Antibody variants against nuclear receptor 2C2-associated protein

The starting design is an antibody Fv that sits mainly on loops of its target, nuclear receptor 2C2-associated protein. Every structure and outcome here is computed: plausible, but unverified by measurement.

Target: MAASVLCKDTITRVSSVLNRDVKQFGKQFLFDGREETCWNSDQGSSQWILVEFPKTVLVSQIHIQFQGGFSCSTCTLEGCQNDEEFVKVADIYPEDSNTLQRFSFSQHSVTKLKISFHKSTDFFGRIIVYHLDLLG

Starting design: VH: EVQLVQSGAEVKKPGSSVKVSCKASGGSLRDYVFSWVRQAPGQGLEWMGGIIPLFDIINYAQKFQGRVTITADESTSTAYMELSSLRSEDTAVYYCARRMLLPGDLSWSWGQGTLVTVSS VL: NFMLTQPHSVSESPGKTVTISCTRSSGSIGDLPVYWYQQRPGSAPTTVIYRKNNKPSGVPDRFSGSIDSSSNSASLTISGLKTEDEADYYCQSGDSSEGTLVFGGGTKLTVL

Binder residues are marked HC for the heavy chain or LC for the light chain, and unmarked residues belong to the target. Numbering runs sequentially along each chain and follows no antibody scheme.

Much of the binder gathers around the target's F123 and F124. LC L32, LC Y35 and LC Q92 lie against F123, HC W47 and HC N59 against F124, and LC L101 against both. LC P33 follows the loop from S120 to F123. In CDR-H2, HC I52 meets F70, and HC F55 covers C38, Q67 and I128. Among the polar contacts, LC R51 forms a salt bridge with D96, and HC N59 hydrogen-bonds to R126. This design is our first running best.

1. Does LC L32F + LC S96D compromise binding relative to the running best? Yes, predicted binding suffers badly. Beforehand, LC L32 in CDR-L1 rests on F123, while LC S96 in CDR-L3 makes a backbone hydrogen bond to Q43 and touches G44 and F124. The candidate cannot be placed reliably on the target, so its contacts are unknown. A larger ring might crowd F123, or a carboxylate might be costly to bury beside F124, but we cannot separate the two. We keep the starting design.

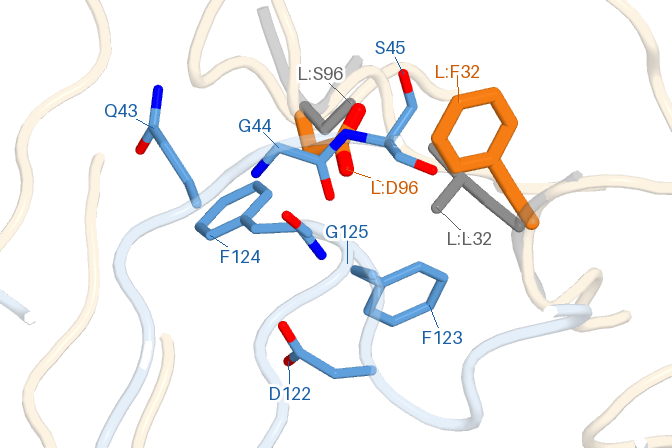
LC L32F + LC S96D laid onto the starting pose near Q43, G44, F123 and F124, with old side chains gray, new ones orange and target residues blue. In every panel, a dashed line is a polar contact in that particular model; the text follows the consensus of the predictions, so the two can differ.

2. In what direction, if any, would HC P103N + LC P33A move binding? In neither: predicted binding stays about level. HC N103 in CDR-H3 keeps the proline's contacts with S97 and N98 and adds a backbone hydrogen bond to N98. LC A33 in CDR-L1 still reaches F123 but lets go of S120, T121 and D122. A gain may offset a loss, or neither may matter much. The running best is unchanged.

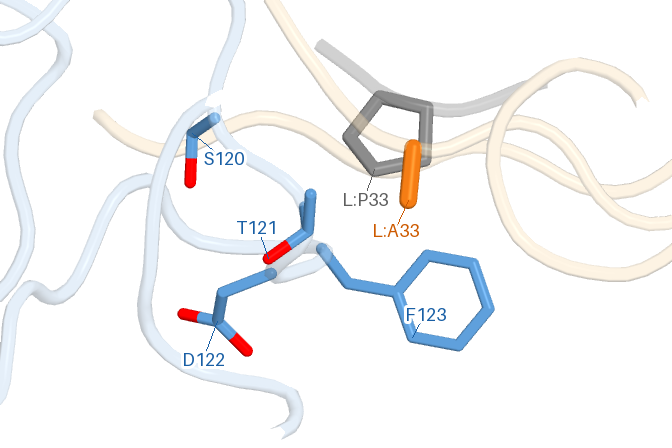
LC P33A beside the target's S120, T121, D122 and F123.

3. Would HC L106Y + LC G99M strengthen the binder's grip? No, the modelled grip is far weaker. Both original residues are marginal to the interface: HC L106 in CDR-H3 grazes D96, and LC G99 in CDR-L3 brushes Q43 and F124. No dependable pose emerges for the candidate, so any explanation is tentative. The added bulk may not fit, or CDR-L3 may need glycine's backbone freedom. Neither substitution is kept.

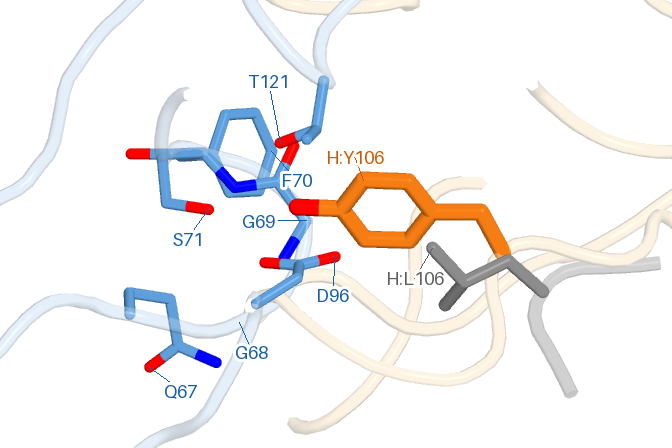
HC L106Y overlaid on the starting pose, near the target's G68, G69, F70 and D96.

4. We need a binder at least as good as the running best; does LC P33F + LC K52D clear that bar? Yes, and it is predicted to surpass it by a wide margin. LC K52 in CDR-L2 only skims K119, another positive side chain, whereas LC D52 forms a salt bridge with it. LC F33 keeps S120 and T121 and trades D122 and F123 for K119. Elsewhere HC W108 settles against F123, while HC P103 leaves N98 and LC R51 loses its packing against D96. Lysine offers both a charged tip and a hydrocarbon stem, so an acid and a ring plausibly suit it together, though their separate shares are unknown. This becomes the running best.

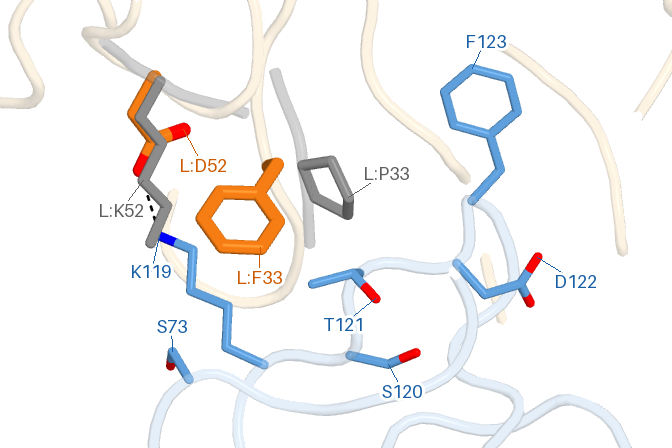
LC P33F + LC K52D with the target's S73 and the stretch from K119 to F123.

5. Is HC M100S + HC L106K a better binder, a worse one, or equivalent? A better binder, by prediction. Both positions lie in CDR-H3, and neither holds a steady target contact in the running best. HC S100 still has none, but HC K106 forms a salt bridge with D96. In addition, HC L54 meets Q67, HC L101 meets G68, and LC G30 gains a backbone hydrogen bond to K119. The charge pair, which neither leucine nor tyrosine can supply, is the likeliest explanation, although the serine could help by altering the loop. Both substitutions are carried forward.

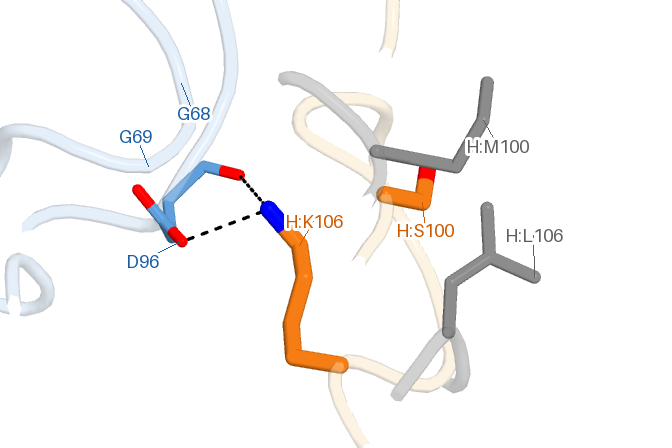
HC M100S + HC L106K near the target's G68, G69 and D96.

6. What would LC F33L + LC L101Q do to complex formation? It is predicted to be disfavoured. LC L33 retains K119 and T121 but loses the ring's contact with S120. In CDR-L3, LC Q101 keeps F123 but gives up F124, which also slips away from LC L32. New contacts from HC R99 to the T121 backbone, HC K106 to D96 and LC Q92 to F123 do not make up the difference. The cost may come from thinner coverage of the loop or from a polar amide among aromatic rings. We stay with candidate 5.

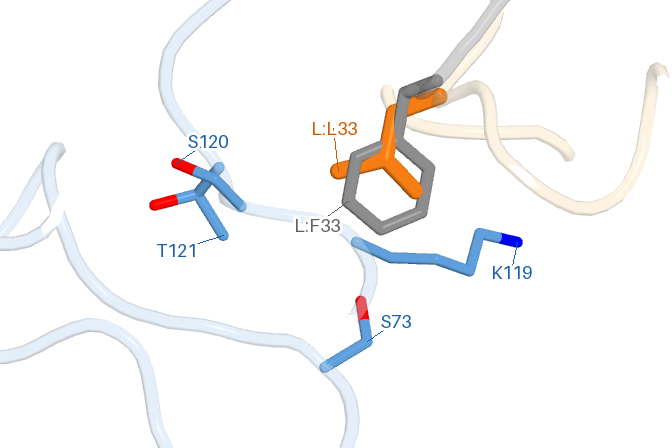
LC F33L beside the target's S73, K119, S120 and T121.

7. Does HC F55N + LC D31E compromise binding? Yes, the computed binding is worse. HC F55 lies across C38, Q67 and I128, while the smaller, polar HC N55 only just reaches N40 and I128. LC E31 in CDR-L1 keeps the aspartate's contact with S45 and adds a hydrogen bond to it, and LC L32 again loses F124. Removing the ring from a partly hydrophobic patch is the probable cause, though it is not tested alone. Candidate 5 remains the running best.

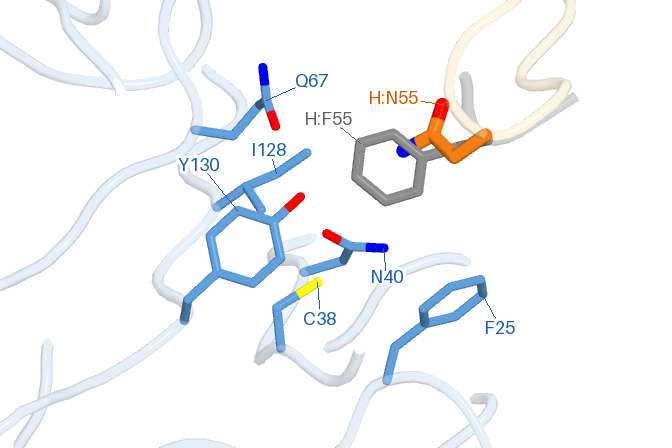
HC F55N facing the target's C38, N40, Q67 and I128.

8. Which way, if any, would LC L101A move binding? Predicted binding stays roughly put. The leucine touches F123 and F124, the alanine only F123, and LC Q92 also comes against F123. Now think back to candidate 6: losing the contact between LC L101 and F124 is unlikely to explain that decline by itself. Suspicion shifts toward LC F33L or the polarity of glutamine. The alanine is not retained.

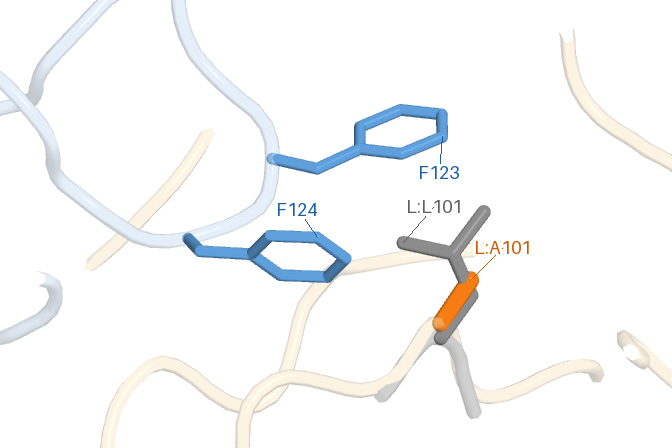
LC L101A next to the target's F123 and F124.

9. Would HC I57Y + LC Y35F tighten the grip? No, binding is expected to stay about where it is. HC Y57 in CDR-H2 rests on L18 as the isoleucine does, and LC F35 meets F123 without the tyrosine's hydroxyl. HC R99 gains a hydrogen bond to the G69 backbone and a salt bridge with D122, while HC N59 loses F124 and R126. Preserved packing at both substituted sites may explain the tolerance. Candidate 5 stands.

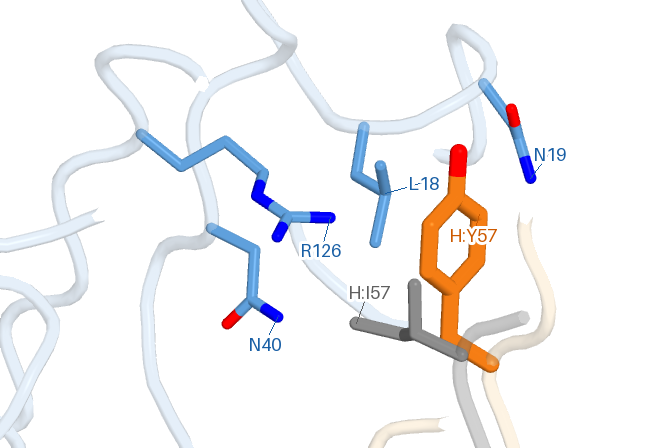
HC I57Y near the target's L18, N19, N40 and R126.

10. Is HC L54I + LC K55R at least as good as the running best? Yes, it roughly matches it in predicted binding. HC L54 in CDR-H2 sits against Q67, whereas HC I54 only brushes Q67 and Y130. In CDR-L2, neither LC K55 nor LC R55 engages the target steadily. HC R99 picks up a hydrogen bond to the T121 backbone, and HC K106 adds packing against D96. These conservative exchanges apparently matter little, and neither is adopted.

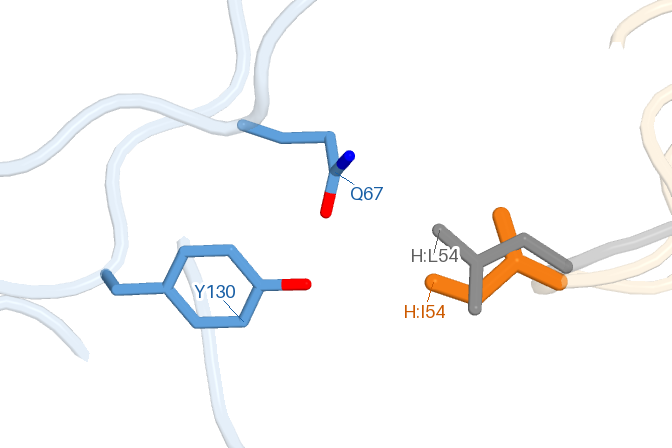
HC L54I beside the target's Q67 and Y130.

11. How would you rate HC W108I: better, worse, or equivalent? It is predicted to be a better binder. In CDR-H3, HC W108 leans on F123, while HC I108 hardly reaches it. Meanwhile HC R99 gains hydrogen bonds to the backbones of G69 and T121 and a salt bridge with D122, and HC P103 leaves S97. This substitution is made alone, so the credit is clear, but the mechanism is less so. Shedding bulk may let the loop settle more comfortably, yet the same arginine contacts appear piecemeal in earlier candidates without a net benefit. This is the new running best.

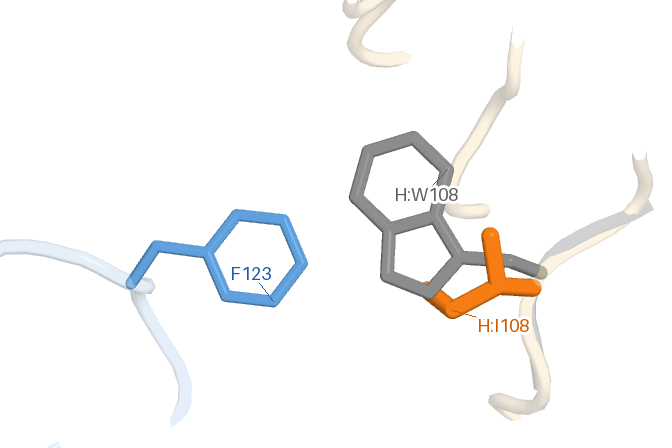
HC W108I next to the target's F123.

12. What do you expect HC R99F + LC D31T to do to complex formation? It is predicted to be essentially unaffected. HC F99 in CDR-H3 keeps the contact with F123 but forfeits the arginine's bonds to G69, T121 and D122. LC T31 only grazes S45 and K119, where the aspartate rests against S45. HC P103 regains S97, and LC S96 loses a hydrogen bond to the S45 backbone. The contacts do not readily explain the tie; perhaps the arginine's bonds only just repay the cost of taking it out of water. We keep candidate 11.

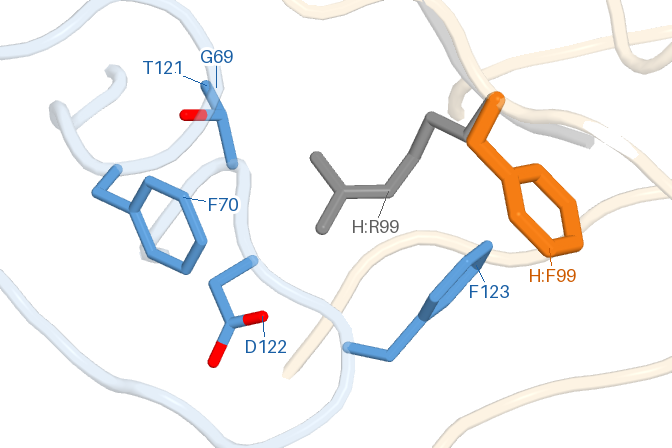
HC R99F among the target's G69, F70, T121, D122 and F123.

13. Does LC T100N compromise binding relative to the running best? No, the two are modelled as about equal. At this CDR-L3 position, threonine and asparagine alike make only glancing contact with F124. Exchanging small polar side chains at the rim presumably changes little, and the threonine stays.

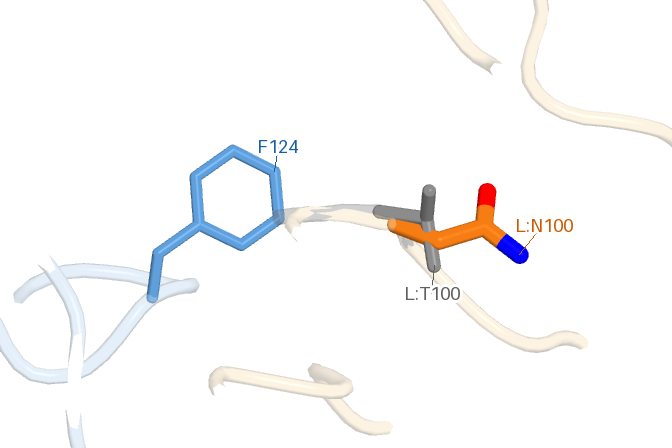
LC T100N near the target's F124.

14. In what direction, if any, would LC G30I move binding? Computed binding holds about steady. Both residues make the same backbone hydrogen bond from CDR-L1 to K119, which may be why the side chain matters so little. HC R99 also comes close to the like-charged R126, with no evident net penalty. The substitution is not carried forward.

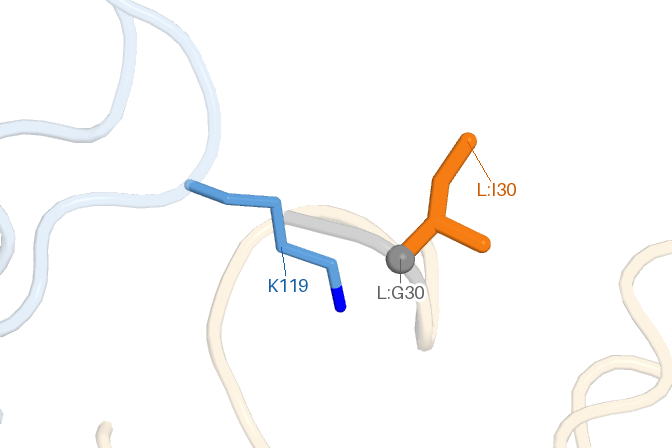
LC G30I beside the target's K119.

The best design overall is candidate 11, which carries HC M100S + HC L106K + HC W108I + LC P33F + LC K52D. It is predicted to bind far better than the starting design, and its interface is modelled with confidence.

Final design: VH: EVQLVQSGAEVKKPGSSVKVSCKASGGSLRDYVFSWVRQAPGQGLEWMGGIIPLFDIINYAQKFQGRVTITADESTSTAYMELSSLRSEDTAVYYCARRSLLPGDKSISWGQGTLVTVSS VL: NFMLTQPHSVSESPGKTVTISCTRSSGSIGDLFVYWYQQRPGSAPTTVIYRDNNKPSGVPDRFSGSIDSSSNSASLTISGLKTEDEADYYCQSGDSSEGTLVFGGGTKLTVL

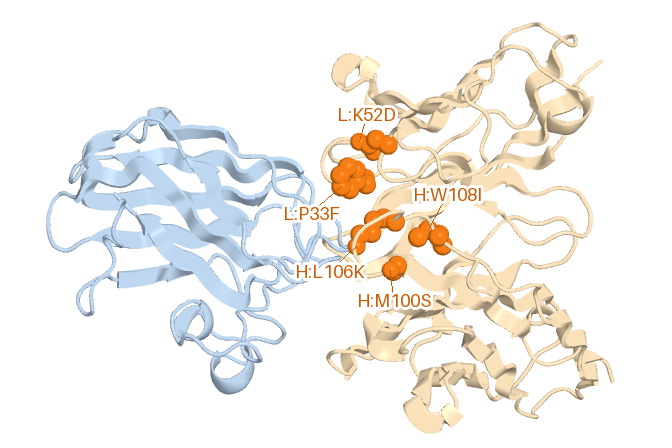
The whole final complex, with the target pale blue, the binder pale orange and the side chains that differ from the start as orange spheres.

So what does this target want from a binder? The predictions favor complementary charges on its loops: an acid at LC 52 facing K119, and a lysine at HC 106 joining LC R51 at D96. They also favor aromatic rings at LC 33, over K119 to T121, and at HC 55, over C38 and I128. Each of these preferences is inferred from paired substitutions, whereas the preference for isoleucine over tryptophan at HC 108 is shown in isolation.

Around F123 and F124, the favored design keeps a hydrophobic lining of HC W47, LC Y35 and LC L101, though alanine is tolerated at the last of these. HC R99 appears replaceable despite its polar bonds, and the substitutions tried at LC 30 and LC 100 make little predicted difference.

The predictions argue against combinations that remove the ring at HC 55, or that shrink LC 33 while making LC 101 polar. They argue most strongly against a ring at LC 32 together with an acid at LC 96, and against tyrosine at HC 106 together with methionine at LC 99.